Notes on building a binder against the helical face of an AMP-binding protein

The landmark of this site is a tryptophan on a target helix, a broad aromatic surface that several binder side chains can share. It belongs to an AMP-binding protein from Pseudoalteromonas byunsanensis, and the sequence used may be a single domain of it. Structures and outcomes alike were computed: a prediction model's view of the interface, not a laboratory measurement, decided how each design fared.

Target sequence: MHYKKNNINQIDASIPEEHYTKLVFEWNDTDKAYPQANTLAQLFSAQAQLCPDAIALVYEHEQVSYQALDDASNRLAREIRAQYLASHGHALTPGTLIGVYLERSVNMVVSILAVLKAGGAYVPLSPEYPHARIEYILDDTATGLIVTEPHHQAQLAQWLEQDTMAMVSASTAWS
Starting binder, 72 residues: MSPRALFFQLFLEVLLRYLQGPGEEEDEEPFKKEFTERFMKFFEEYSEGMSEEEREQLKRLFKAFFEAFFGH

The landmark is the target's Trp27. In the starting design, the binder's second and third helices met it with Phe39, Met40, Phe43, Lys59 and Phe62. The binder's first helix lay along a greasier stretch, where Phe8 met the target's Leu40, Leu43, Phe44, Gln47 and Tyr66, while Leu12, Leu15 and Leu16 continued toward Val109 and Ile112. Each trial below changed the best design so far, called the template.

Trial 1 made two substitutions in the binder: tyrosine in place of Arg17, on the first helix, and asparagine in place of Arg60, on the third. Predicted affinity was higher, and both entered the template. Arg17 had offered only a backbone hydrogen bond to the target's Arg104. Tyr17 kept that bond and also packed against Tyr59 and Arg104, probably because its aromatic ring suits these neighbors. Position 60 had no steady target contact before or after, so its share is unknown.

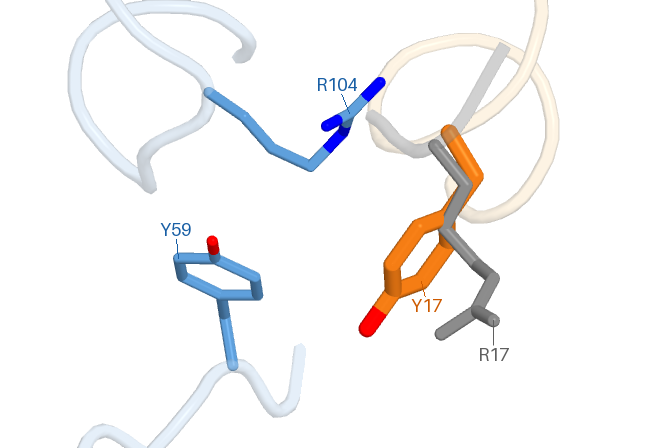
Close-up of tyrosine (orange) in place of Arg17 (gray), with the target's Tyr59 and Arg104 in blue. In every panel, a dashed line is a polar contact in that particular model; the text follows the consensus of the predictions, so the two can differ.

Trial 2 combined arginine in place of Leu16, lysine in place of Glu26 and valine in place of Ala64. Predicted affinity was far lower, and the template stayed as it was. Leu16 had packed on the target's Leu57, Tyr59, Arg104 and Val109, and Ala64 on Leu40, while Glu26 only brushed Arg133. The model could not place the new binder reliably. A likely contributor is the charge put at position 16, among greasy residues and near the target's own Arg104, but the three changes were not separated.

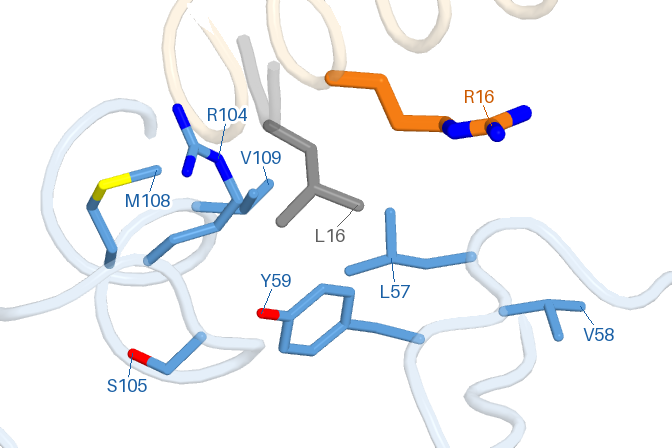
Close-up of arginine in place of Leu16, laid onto the earlier design's pose, with target residues including Leu57, Tyr59, Arg104 and Val109.

Trial 3 placed tyrosine in place of Phe43, on the binder's second helix. This lowered predicted affinity, so phenylalanine was kept. Both side chains packed on the target's Trp27, and a few contacts shifted elsewhere. The added hydroxyl perhaps brought polarity where a plain ring was enough.

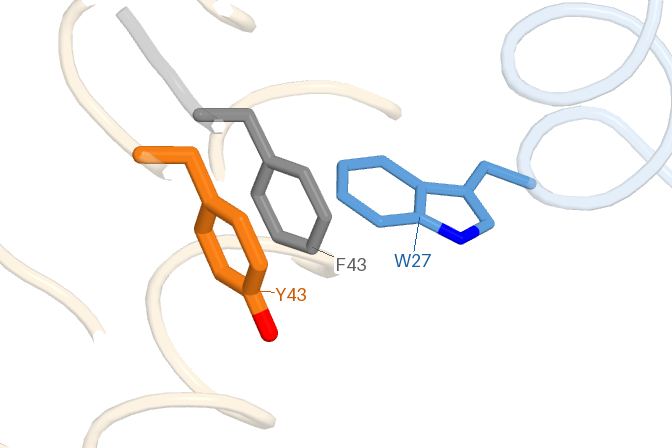
Close-up of tyrosine in place of Phe43, with the target's Trp27.

Trial 4 put tryptophan in place of Arg4, near the start of the first helix. Predicted affinity was far lower, and the substitution was dropped. Arg4 had hydrogen-bonded to the target's Gln47; Trp4 packed on Leu43 instead, and the whole pose shifted. Tryptophan's bulk and lack of charge probably made it a poor stand-in for arginine here.

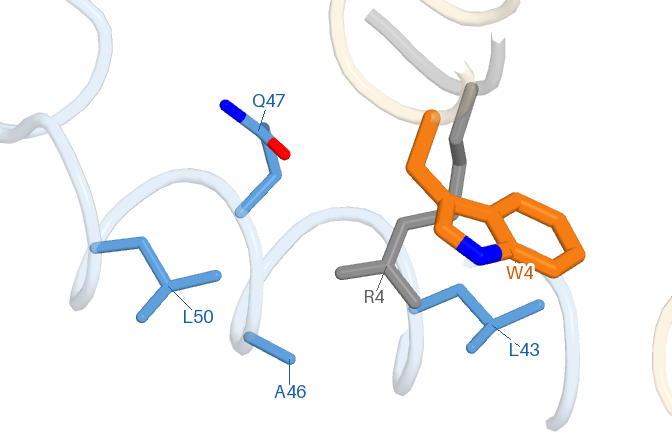
Close-up of tryptophan in place of Arg4, with the target's Leu43, Ala46, Gln47 and Leu50.

Trial 5 paired valine in place of Phe8 with arginine in place of Lys63, on the third helix. The result was a far lower predicted affinity, and neither was kept. Phe8 had covered Leu40, Leu43, Phe44, Gln47 and Tyr66 of the target, whereas Lys63 made only slight contact with Trp27. No dependable pose emerged. Valine is much smaller than phenylalanine and may have left that patch poorly filled, though this pair cannot prove it.

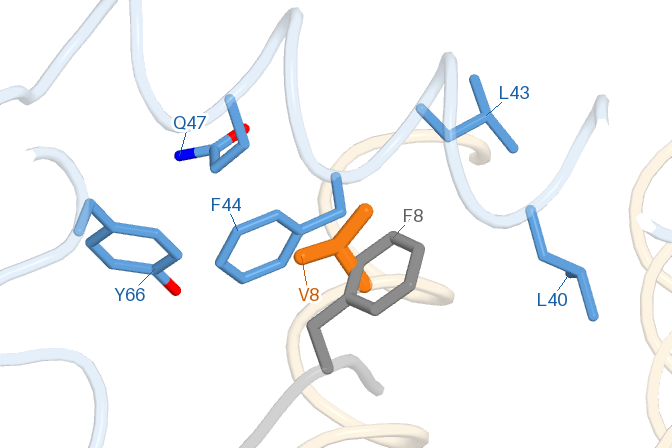
Close-up of valine in place of Phe8, with the target's Leu40, Leu43, Phe44, Gln47 and Tyr66.

Trial 6 tested alanine in place of Leu12, on the first helix. Predicted affinity dropped far lower, leaving the template unchanged. Leu12 had packed on the target's Phe44, Ala56, Tyr66 and Leu69, and without it the model lost confidence in the complex. Alanine is probably too small to fill that space.

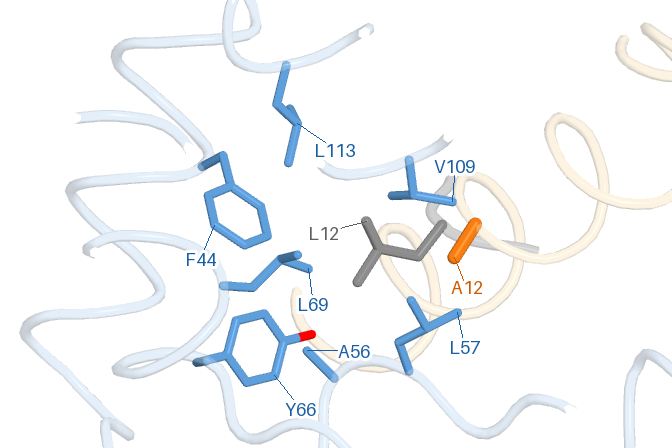
Close-up of alanine in place of Leu12, with target residues including Phe44, Ala56, Tyr66 and Leu69.

Trial 7 returned to the same residue with tyrosine in place of Leu12. Again predicted affinity was far lower, and leucine remained. The same four target contacts were at stake, and again no trustworthy pose came back. Tyrosine is larger than leucine and carries a polar hydroxyl, either of which could be unwelcome in this greasy spot.

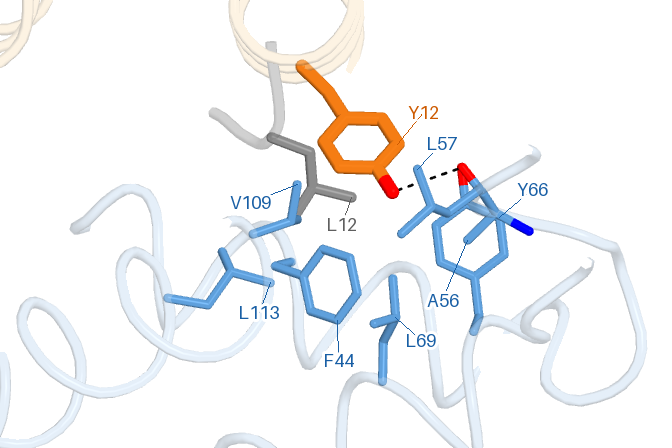
Close-up of tyrosine in place of Leu12, with target residues including Phe44, Ala56, Tyr66 and Leu69.

Trial 8 introduced methionine in place of Phe8, this time with no other change. Predicted affinity was far lower, so Phe8 stayed. Met8 still reached the target's Leu43, Phe44, Gln47 and Tyr66 but lost Leu40, and the pose moved, costing Arg4 its hydrogen bond to Gln47. The likely loss is the broad, rigid ring, which a flexible chain does not replace.

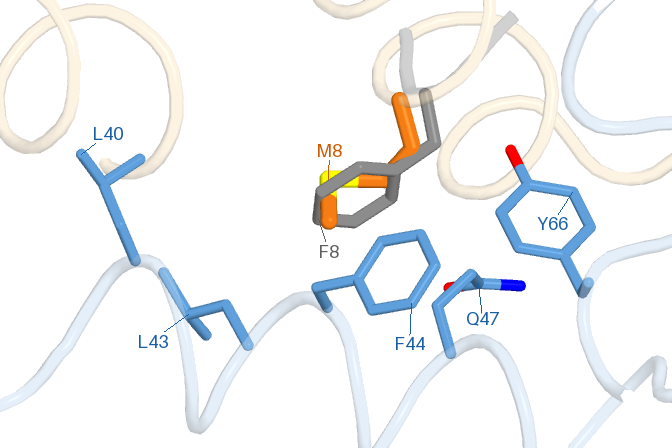
Close-up of methionine in place of Phe8, with the target's Leu40, Leu43, Phe44, Gln47 and Tyr66.

Trial 9 examined leucine in place of Phe65, on the third helix. Predicted affinity was far lower, and the template was untouched. Phe65 had packed on the target's Leu40; with leucine the model found no convincing pose. Leucine is greasy too, so the smaller size and missing ring are the probable problem.

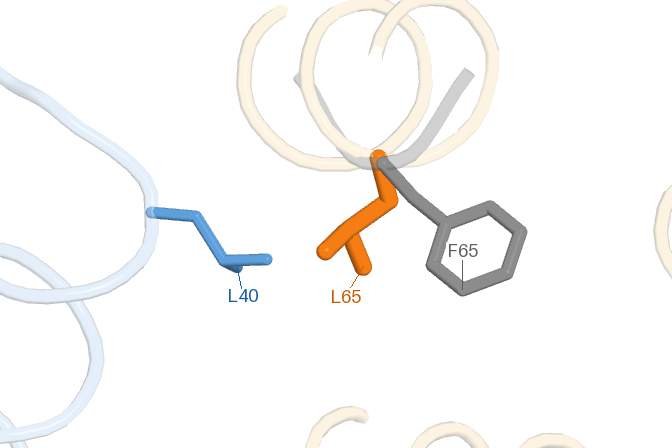
Close-up of leucine in place of Phe65, with the target's Leu40.

Trial 10 put aspartate in place of Lys63. Predicted affinity was lower, and lysine was retained. Both residues made only marginal contact with the target's Trp27, so that contact does not explain the result. The pose also shifted, and Leu12 lost its packing on Phe44 and Tyr66. Reversing the charge may have disfavored the original arrangement.

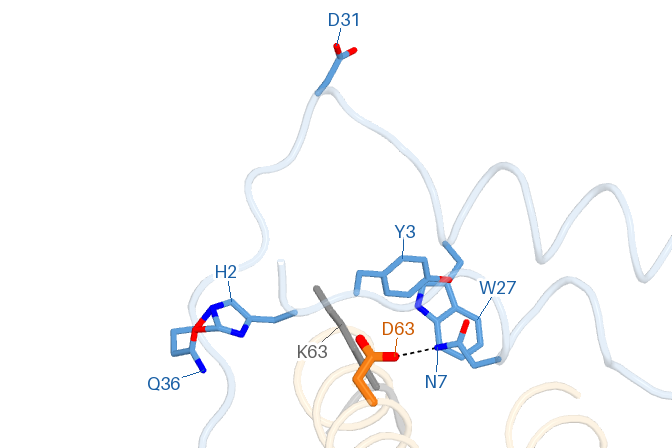
Close-up of aspartate in place of Lys63, with target residues including Trp27, Asp31 and Gln36.

Trial 11 joined methionine in place of Leu15, on the first helix, to methionine in place of Lys59, on the third. Predicted affinity was far lower, and both were discarded. Met15 kept Leu15's packing on the target's Val109, Ile112 and Leu113. Met59, however, lost Lys59's contact with Trp27, and Phe43 let go of that tryptophan as well. The weakened grip on Trp27 may account for the loss, but the pair was not split.

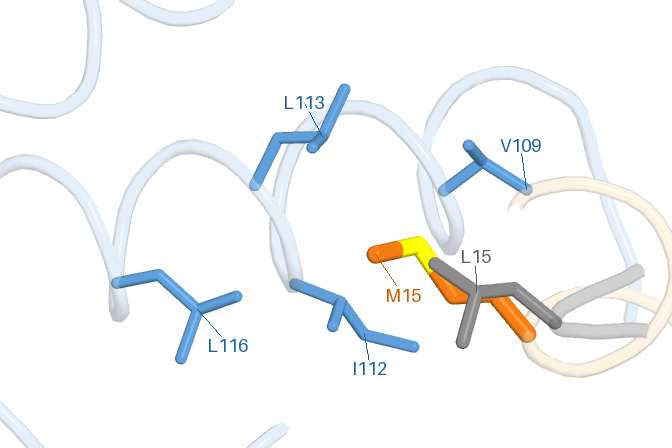
Close-up of methionine in place of Leu15, with the old binder laid onto the new pose and the target's Val109, Ile112, Leu113 and Leu116.

Trial 12 set tryptophan in place of Phe69, near the end of the third helix. Predicted affinity was far lower, and Phe69 stayed. It had packed on the target's Leu40, Ile112, Leu116 and Tyr122, and the replacement gave no reliable pose. Tryptophan is still aromatic, so its extra bulk is the likelier fault.

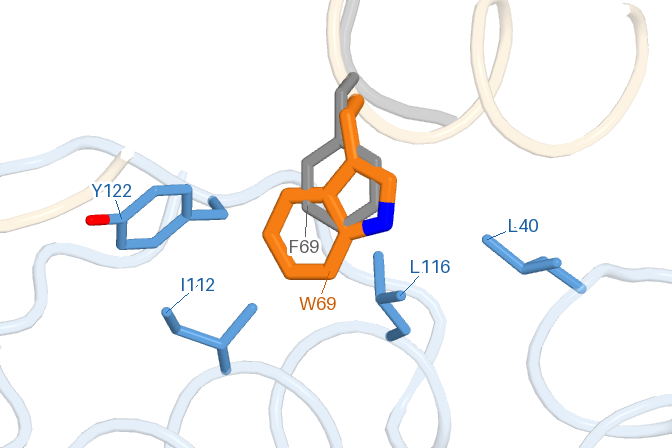
Close-up of tryptophan in place of Phe69, laid onto the earlier design's pose, with the target's Leu40, Ile112, Leu116 and Tyr122.

Trial 13 brought together glycine in place of Leu19, in the loop after the first helix, glutamine in place of Glu45, on the second helix, and arginine in place of Lys63. Predicted affinity was higher, and all three joined the template. Gly19 gave up packing on the target's Ile112 and Tyr122 but gained a backbone hydrogen bond to Tyr122. Position 45 had no steady contact either way. Arg63 packed on Trp27 and Tyr34 and hydrogen-bonded to Tyr34 and to the backbone of Trp27. Arginine's longer, still positive side chain plausibly helped, but no trial isolated it.

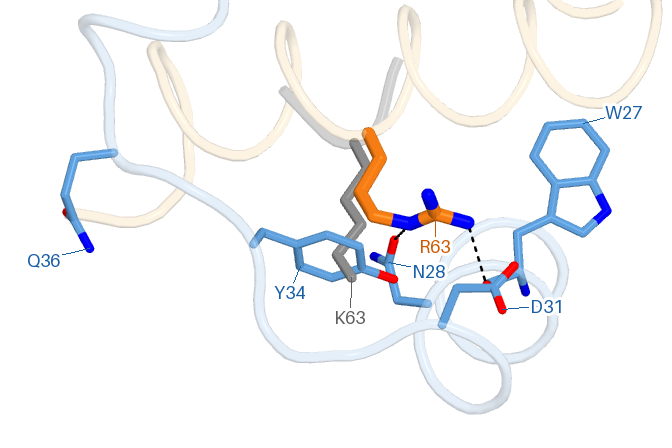
Close-up of arginine in place of Lys63, with target residues including Trp27, Asp31 and Tyr34.

Trial 14 made one substitution on the third helix, leucine in place of Gln57. Predicted affinity was higher, and Leu57 entered the template. Neither side chain had a steady target contact. Elsewhere, Arg4 now packed on the target's Gln47 and Leu50, while some hydrogen bonds disappeared. These contacts do not clearly explain the gain.

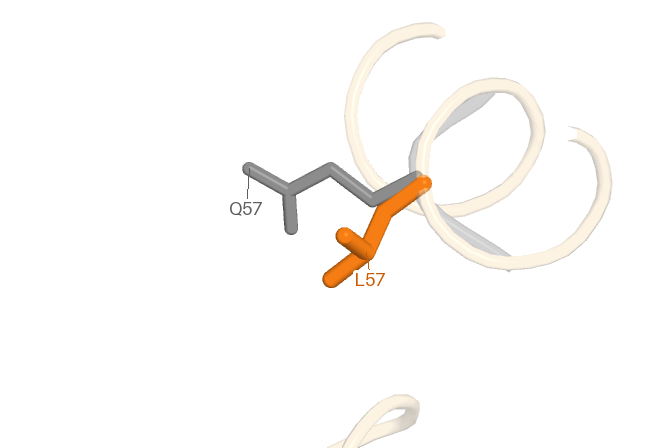
Close-up of leucine in place of Gln57, with no target residue close enough to be drawn.

Trial 15 paired tyrosine in place of Phe43 with isoleucine in place of Ala68, on the third helix. Predicted affinity was far lower, and the template kept Phe43 and Ala68. Tyr43 still packed on the target's Trp27 and Ile68 on Leu40, but Phe69 lost Leu40 and Arg4 lost Leu50. Isoleucine's added bulk may have crowded its surroundings, though tyrosine at 43 had already lowered predicted affinity alone.

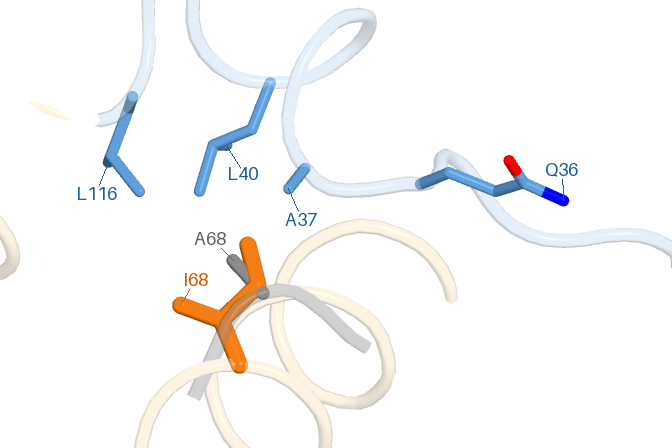
Close-up of isoleucine in place of Ala68, with the target's Gln36, Ala37, Leu40 and Leu116.

The best design was therefore the template from Trial 14, carrying Tyr17, Gly19, Gln45, Leu57, Asn60 and Arg63. Its predicted affinity was far higher than that of the starting design.

Final binder: MSPRALFFQLFLEVLLYYGQGPGEEEDEEPFKKEFTERFMKFFEQYSEGMSEEERELLKNLFRAFFEAFFGH

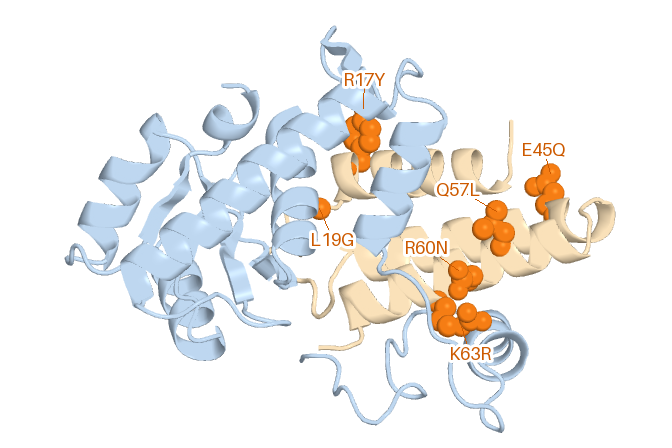
The whole final complex, with the target in pale blue, the binder in pale orange and the side chains that differ from the start as orange spheres.

For this target, the predictions favor a binder that fills the greasy surface with closely fitted side chains. Leucine suits position 12, where both a smaller and a larger residue failed. Phenylalanine is favored at 8, 65 and 69, and at 43, against Trp27, it did better than tyrosine. Arginine suits position 4, beside Gln47. Tyrosine at 17, near Tyr59 and Arg104, and arginine at 63, near Trp27 and Tyr34, look favorable, but each arrived with other changes. Leucine at 16 and 15, lysine at 59 and alanine at 68 are best kept, with similar caution, since their replacements were tested only in combination. The predictions advise against trimming or overfilling the greasy contacts and against an acidic residue at 63. The gain from Leu57 is a reminder that a position without target contact can still matter.